# Stepwise changes to a nanobody against a GyrI-like protein

The starting design was a nanobody (VHH) of 112 residues with no confidently predicted position on its target, a GyrI-like domain-containing protein from Tumebacillus.

Target sequence, possibly a single domain: MELPAALRVNAAPQVEGQLLTLPAYQAVGYEFTAPYTARGEAEVLVPRLWFQLLTNIEGMEHVITPVIKRGLALHRESEFTYYVTVGVEQAAEVPEGMIRVEVPEHQYVCFTHVGSVERVSVDETFQRIFEWLKQHRYRRATSIPWIELFDERFNPTVPDNSFDIYIPVVKRDEGE

Starting design: EVQLVESGGGLVQAGGSLRLSCVASGIDVERTFLAWYRQPPGNERDWVATIWGDMIMYADSVKGRFTVSRDNAKNTLYLQMNSLEPEDTATYYCWDNNNQIWGQGTLVTVSS

Co-folded model of the target and the binder:
Amino acid sequence: MELPAALRVNAAPQVEGQLLTLPAYQAVGYEFTAPYTARGEAEVLVPRLWFQLLTNIEGMEHVITPVIKRGLALHRESEFTYYVTVGVEQAAEVPEGMIRVEVPEHQYVCFTHVGSVERVSVDETFQRIFEWLKQHRYRRATSIPWIELFDERFNPTVPDNSFDIYIPVVKRDEGE
Amino acid sequence: EVQLVESGGGLVQAGGSLRLSCVASGIDVERTFLAWYRQPPGNERDWVATIWGDMIMYADSVKGRFTVSRDNAKNTLYLQMNSLEPEDTATYYCWDNNNQIWGQGTLVTVSS
Repeated sequence: MELPAALRVNAAPQVEGQLLTLPAYQAVGYEFTAPYTARGEAEVLVPRLWFQLLTNIEGMEHVITPVIKRGLALHRESEFTYYVTVGVEQAAEVPEGMIRVEVPEHQYVCFTHVGSVERVSVDETFQRIFEWLKQHRYRRATSIPWIELFDERFNPTVPDNSFDIYIPVVKRDEGE
Repeated sequence: EVQLVESGGGLVQAGGSLRLSCVASGIDVERTFLAWYRQPPGNERDWVATIWGDMIMYADSVKGRFTVSRDNAKNTLYLQMNSLEPEDTATYYCWDNNNQIWGQGTLVTVSS
């Protein structure tokens, strides 16, 4: 199984529309669910959750190394659930207050976001992804989380970051 | 190369105060996920406090008595320890989460 370059610690290349299959994986972390109408207020929590998670996993057994940091999003009609997670082996015990997330093997398209982590800037990257999906006749898969993958330089306290976005996809028929 | 050098430890009477310093090189303390840990004699290392950007978190046992701060111009992390108790006796370590690097530690002994 070839891992995307963004899962490597040191030299993740920037990508634009790369298709790949990720294997099933497990992660532990924290979650919240919010309606889209409160999205801005809910997103204030994200840096705090990363801070809390990274503080609380120090010394934990069965965390995959190098640490794989995934922000996962499940989107529904009027609300979304967001997860801040780190990758773990099957044997990992779930610390008190955390949850385990299991994600099945699936095909994704990967794009690298470069720039401000502000909502407007990240949304512009998602718009490029959605246009790419339309042009290449893919649709977003349902019930599989969207992934934001962060390398070791990840710092939610500063305005500029780079991270990879994986959108789960299914090929569309030509007439769709 | 990343290095962390702690200083400021020593012998202090219960109820007293000390300020520990952690001078960093090879990183920018303003932007780095940093922590203080301590190791009491004969015991495992215990988390004391963590700082990342404007976020700071303290262990319950030190909350209200210890304060973390930075001097970005000196690239130095501080731990101000007030109202010290004999239970605070330990070697105190600075930790860089990003690079997974410990300092060498500085010993604090609190006597009654």

All structures and effects described here were computed, not measured by experiment. Residues are numbered sequentially along each chain, without an antibody numbering scheme. Each candidate was built on, and compared with, the best design so far, called the reference.

## R31K/I51L

Changing R31 in CDR1 and I51 in CDR2 gave a poorer predicted binder. Both changes were conservative, keeping a positive charge and an aliphatic side chain respectively. Neither design had a reliable pose, so contacts could not explain the result.

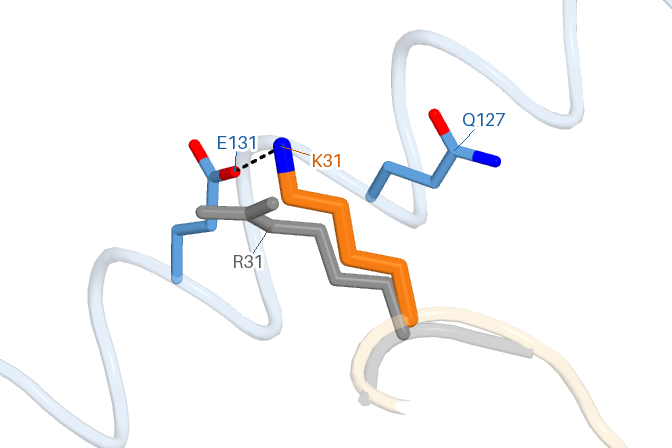
R31K near target Q127 and E131, with the old binder laid onto the new pose, the old side chain gray, the new one orange and target residues blue. Only one of the repeated predictions is pictured each time, with dashes for its possible hydrogen bonds; the description keeps to bonds found in a majority of the models.

## W52L

With W52L in CDR2, predicted affinity decreased. Leucine offered less nonpolar surface than tryptophan, but the binder's placement remained uncertain.

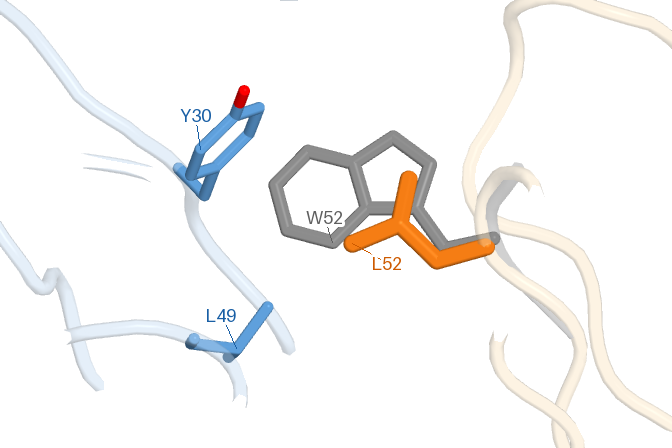
W52L near target Y30 and L49, with the old binder laid onto the new pose.

## I56L/M57N

The CDR2 pair I56L/M57N was predicted to be harmful. It moved a branch point at one position and introduced a polar amide at the next, without producing a dependable pose.

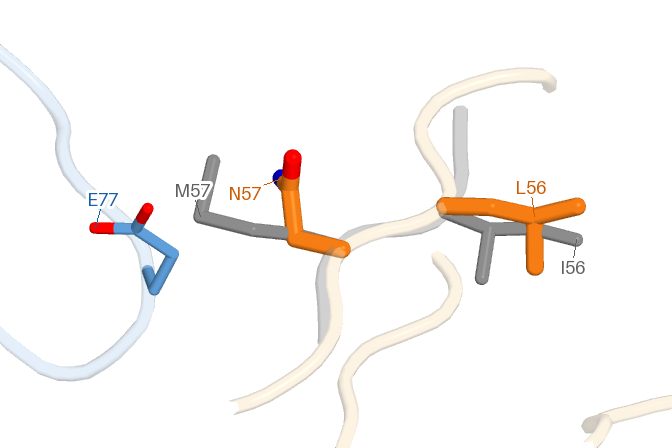
I56L/M57N near target E77, with the old binder laid onto the new pose.

## G53K

G53K made a poorer predicted binder. A long, charged side chain replaced a flexible CDR2 glycine, and the binder still had no settled site.

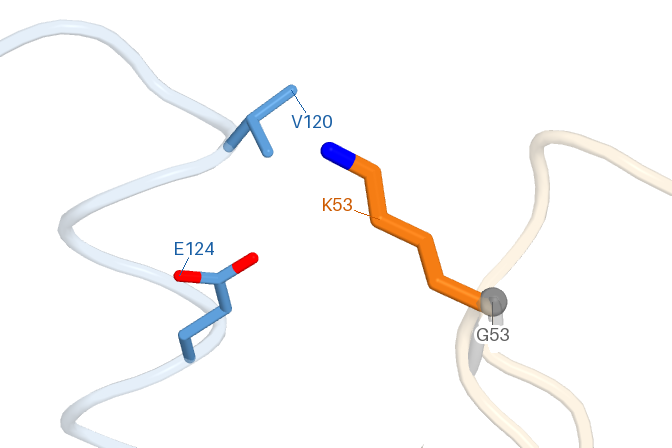
G53K near target V120 and E124, with the old binder laid onto the new pose.

## W52H

Predicted affinity fell with W52H. Histidine supplied a smaller, more polar ring, for which no contacts could be assigned with confidence.

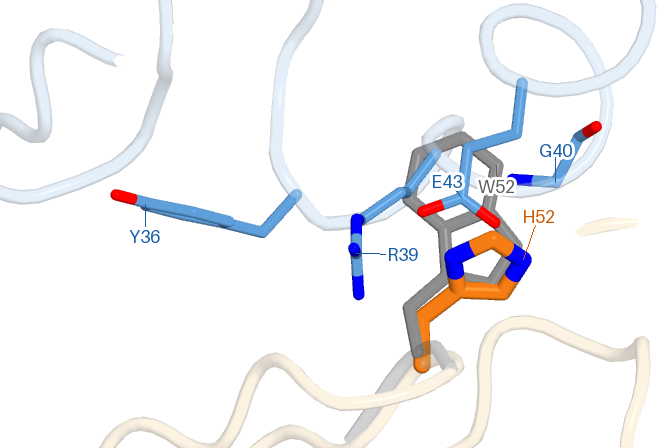
W52H near target Y36, R39, G40 and E43, with the old binder laid onto the new pose.

## F33I/M57V

Combining F33I in CDR1 with M57V in CDR2 lowered predicted affinity. Both new side chains were smaller and β-branched, and the pose stayed unresolved.

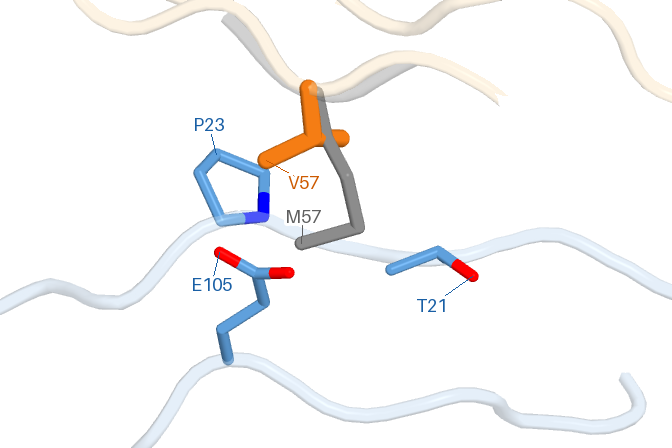
M57V near target T21, P23 and E105, with the old binder laid onto the new pose.

## M55Y/Q100R

M55Y/Q100R was predicted to be harmful. It added an aromatic ring to CDR2 and a positive charge to CDR3, but yielded no trustworthy interface to interpret.

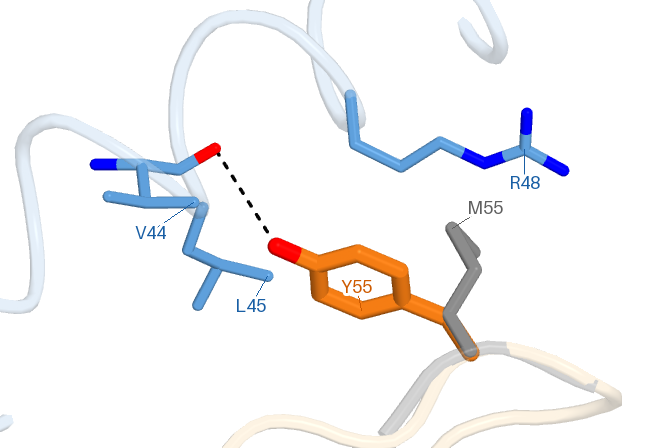
M55Y near target V44, L45 and R48, with the old binder laid onto the new pose.

## G53L

G53L gave a poorer predicted binder, again without a clear pose. Both replacements for this glycine had now fared worse, perhaps because the loop needed its backbone freedom. The starting design remained the reference.

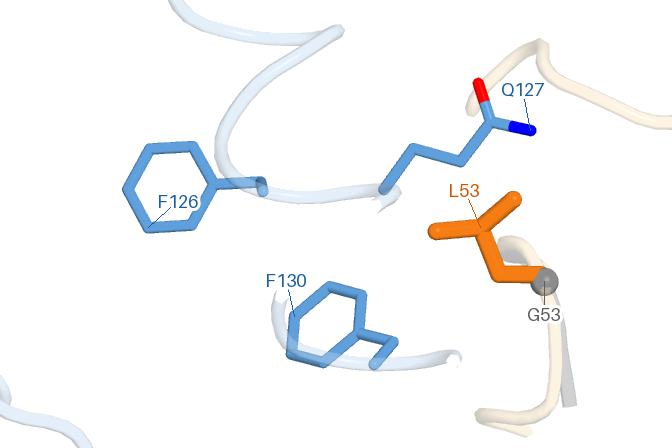
G53L near target F126, Q127 and F130, with the old binder laid onto the new pose.

## F33L/I56T

With F33L/I56T, predicted affinity increased greatly. The binder now took up a confident pose, in which its L33 packed against F51 and L54 on a target helix, while its T56 only grazed target F51.

Leucine plausibly suited this nonpolar patch better than the larger, rigid phenylalanine, although threonine may have influenced the shape of CDR2. Because the changes came together, neither could be credited alone. This candidate became the reference.

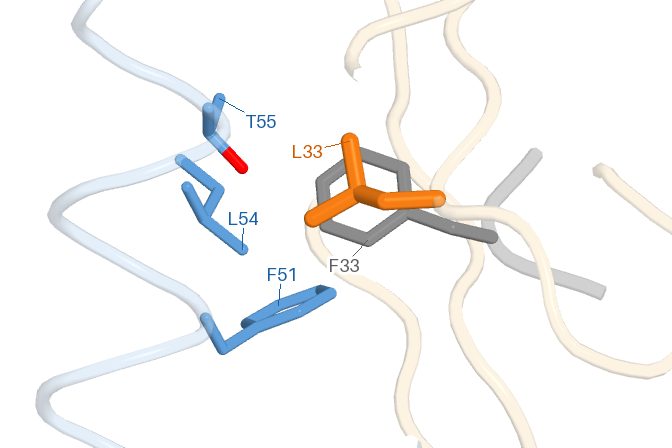
F33L beside target F51, L54 and T55.

## M55L/Q100Y

The modelled interface deteriorated sharply with M55L/Q100Y. In the reference, binder M55 lay against target P47, F51 and T157. Binder Q100 touched target I57 and V67 and formed a hydrogen bond to target T65.

The candidate had no reliable pose. Branched leucine may have fitted less well than flexible methionine, or tyrosine may have been unable to replace the amide's hydrogen bond. Both changes were discarded.

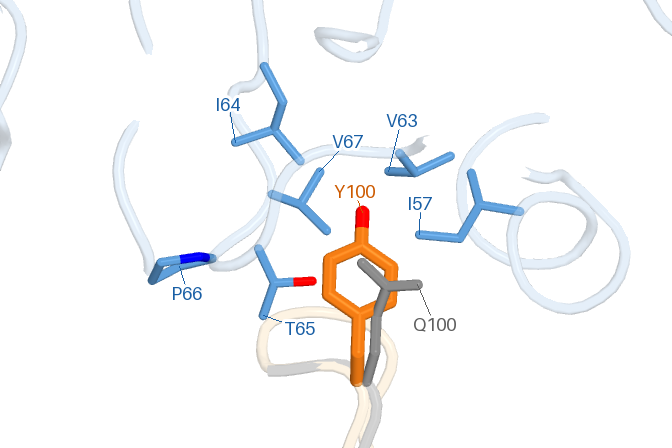
Q100Y near target I57 and V63 through V67, with the variant laid onto the earlier design's pose.

## W52Y

W52Y made a far poorer predicted binder. The tryptophan had bridged two parts of the target: W50, F51 and L54 on the helix, and F154, N155 and P156 in a loop. With tyrosine, the pose became uncertain. An aromatic ring was apparently not enough, and the site probably needed the breadth of the indole.

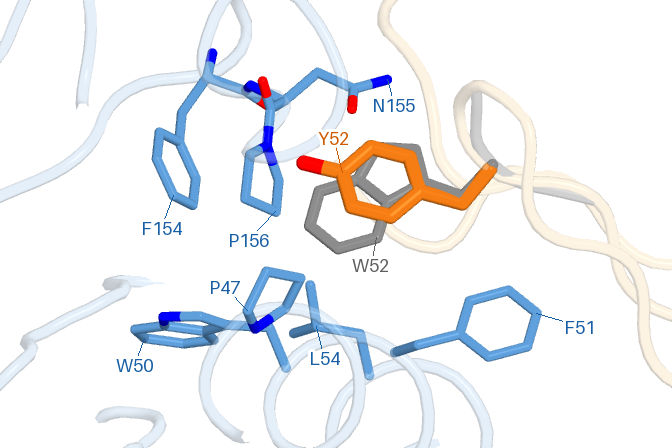
W52Y near target W50, F51, L54 and F154 through P156, with the variant laid onto the earlier design's pose.

## N99F

N99F in CDR3 improved the modelled interface. The asparagine had only brushed target T65 and P66, whereas phenylalanine packed against P66. Aromatic rings often sit favorably on proline, which may explain the gain.

Other contacts shifted too. Binder W95 and Q100 lost touch with target I57, and Q100 exchanged its hydrogen bond to target T65 for simple packing. Binder R31 came close to the like charge of target R153. Despite these apparent costs, the candidate became the reference.

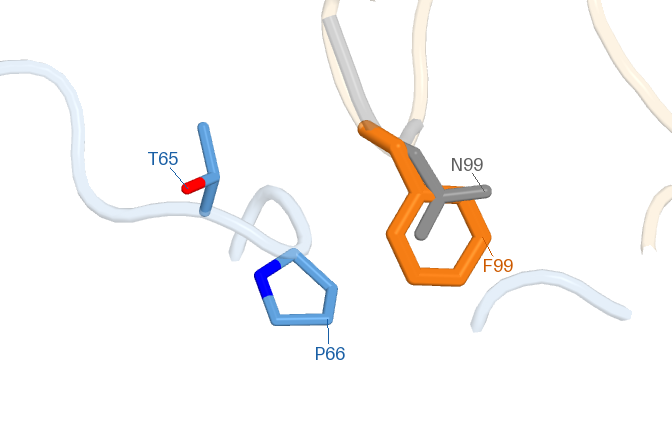
N99F beside target T65 and P66.

## N97V

Predicted affinity increased with N97V in CDR3. The asparagine had touched target L54 and formed a hydrogen bond to its backbone. Valine gave up that bond but packed on both L54 and I57 of the target. Binder W95 also regained target I57, and binder Q100 returned from packing on target T65 to hydrogen bonding with it.

A compact nonpolar side chain seemed to suit these aliphatic neighbors better than an amide. The change was carried forward.

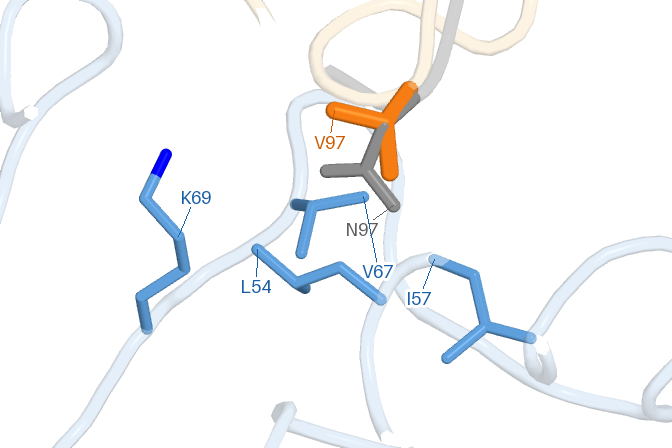
N97V among target L54, I57, V67 and K69.

## W52M

With W52M, the modelled interface deteriorated greatly. Methionine kept the tryptophan's contacts with target W50, F51 and P156 but lost L54, F154 and N155. Binder W95 also parted from target I57.

A slender chain probably could not fill the space between helix and loop. This agreed with the tyrosine result and, more loosely, with leucine and histidine in the starting design.

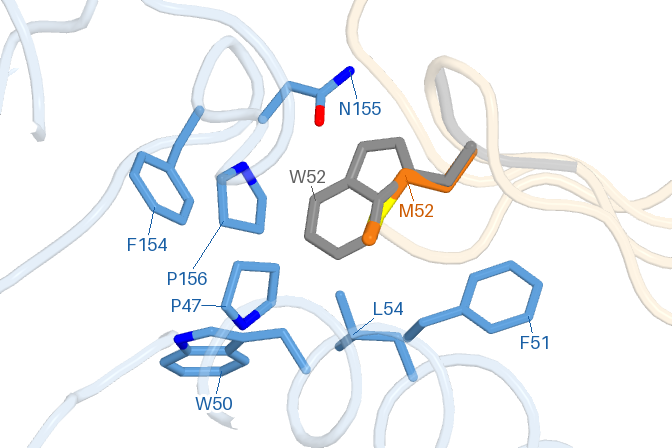
W52M among target W50, F51, L54 and F154 through P156.

## M55S

M55S produced a large decrease in predicted affinity. Methionine had reached target P47, F51 and T157, but with serine the binder could no longer be placed confidently. The short, polar side chain presumably left that surface uncovered. Unlike the earlier paired changes, this one showed that position 55 mattered in its own right.

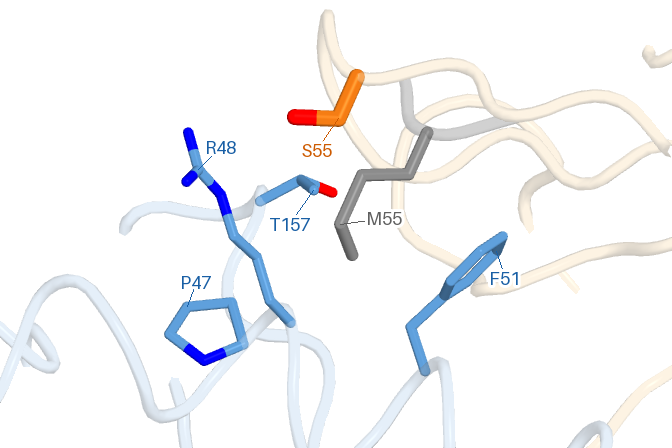
M55S near target P47, R48, F51 and T157, with the variant laid onto the earlier design's pose.

## R31P

R31P in CDR1 was predicted to be harmful. The arginine had formed hydrogen bonds to the backbone of target R153 and D160, and proline kept only the packing against R153. The lost bonds, or a stiffer loop, apparently outweighed any relief from separating two positive charges. The reference kept R31.

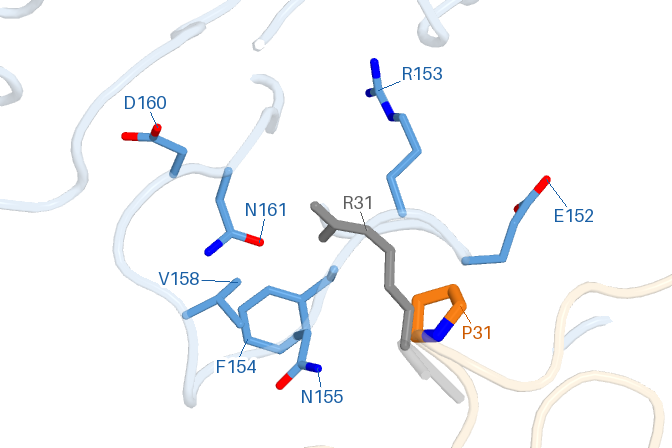
R31P near target E152 through N155, V158, D160 and N161.

## The resulting design

The best design carried F33L/I56T/N97V/N99F. It had a confident modelled interface and was a far better predicted binder than the start.

Final sequence: EVQLVESGGGLVQAGGSLRLSCVASGIDVERTLLAWYRQPPGNERDWVATIWGDMTMYADSVKGRFTVSRDNAKNTLYLQMNSLEPEDTATYYCWDVNFQIWGQGTLVTVSS

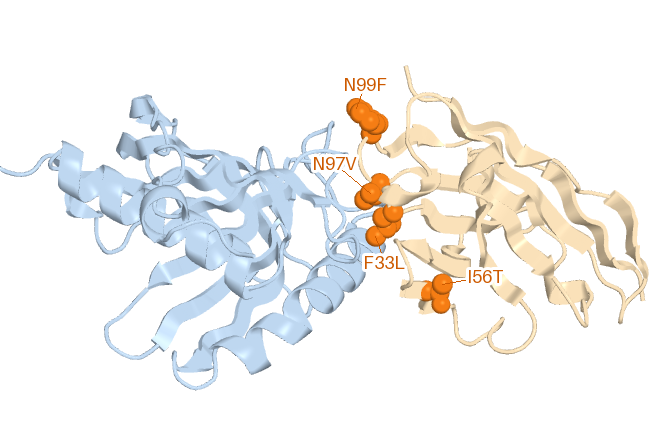
The final complex, with the target pale blue, the binder pale orange and side chains that differ from the start as orange spheres.

## What the target wants from a binder

The predictions favored nonpolar coverage of the target helix around F51, L54 and I57. On the binder, this meant a broad tryptophan at 52 spanning helix and loop, a long methionine at 55 and a compact valine at 97. Leucine at 33 joined this patch, though it was tested only together with threonine at 56. Phenylalanine at 99 extended the packing to target P66 and, in the final model, E152.

Polar contacts lay around this core. Binder R31 bonded to the backbone of target R153 and D160, binder Q100 to target T65, and binder N98 to target K69 and the backbone of V67 and E152. N98 was never varied, and Q100 only in pairs, so their individual worth remained unknown.

The predictions argued most strongly against smaller side chains at binder position 52, serine at 55 and the pair M55L/Q100Y. They also disfavored proline at 31 and, on evidence from the starting design alone, lysine or leucine at 53.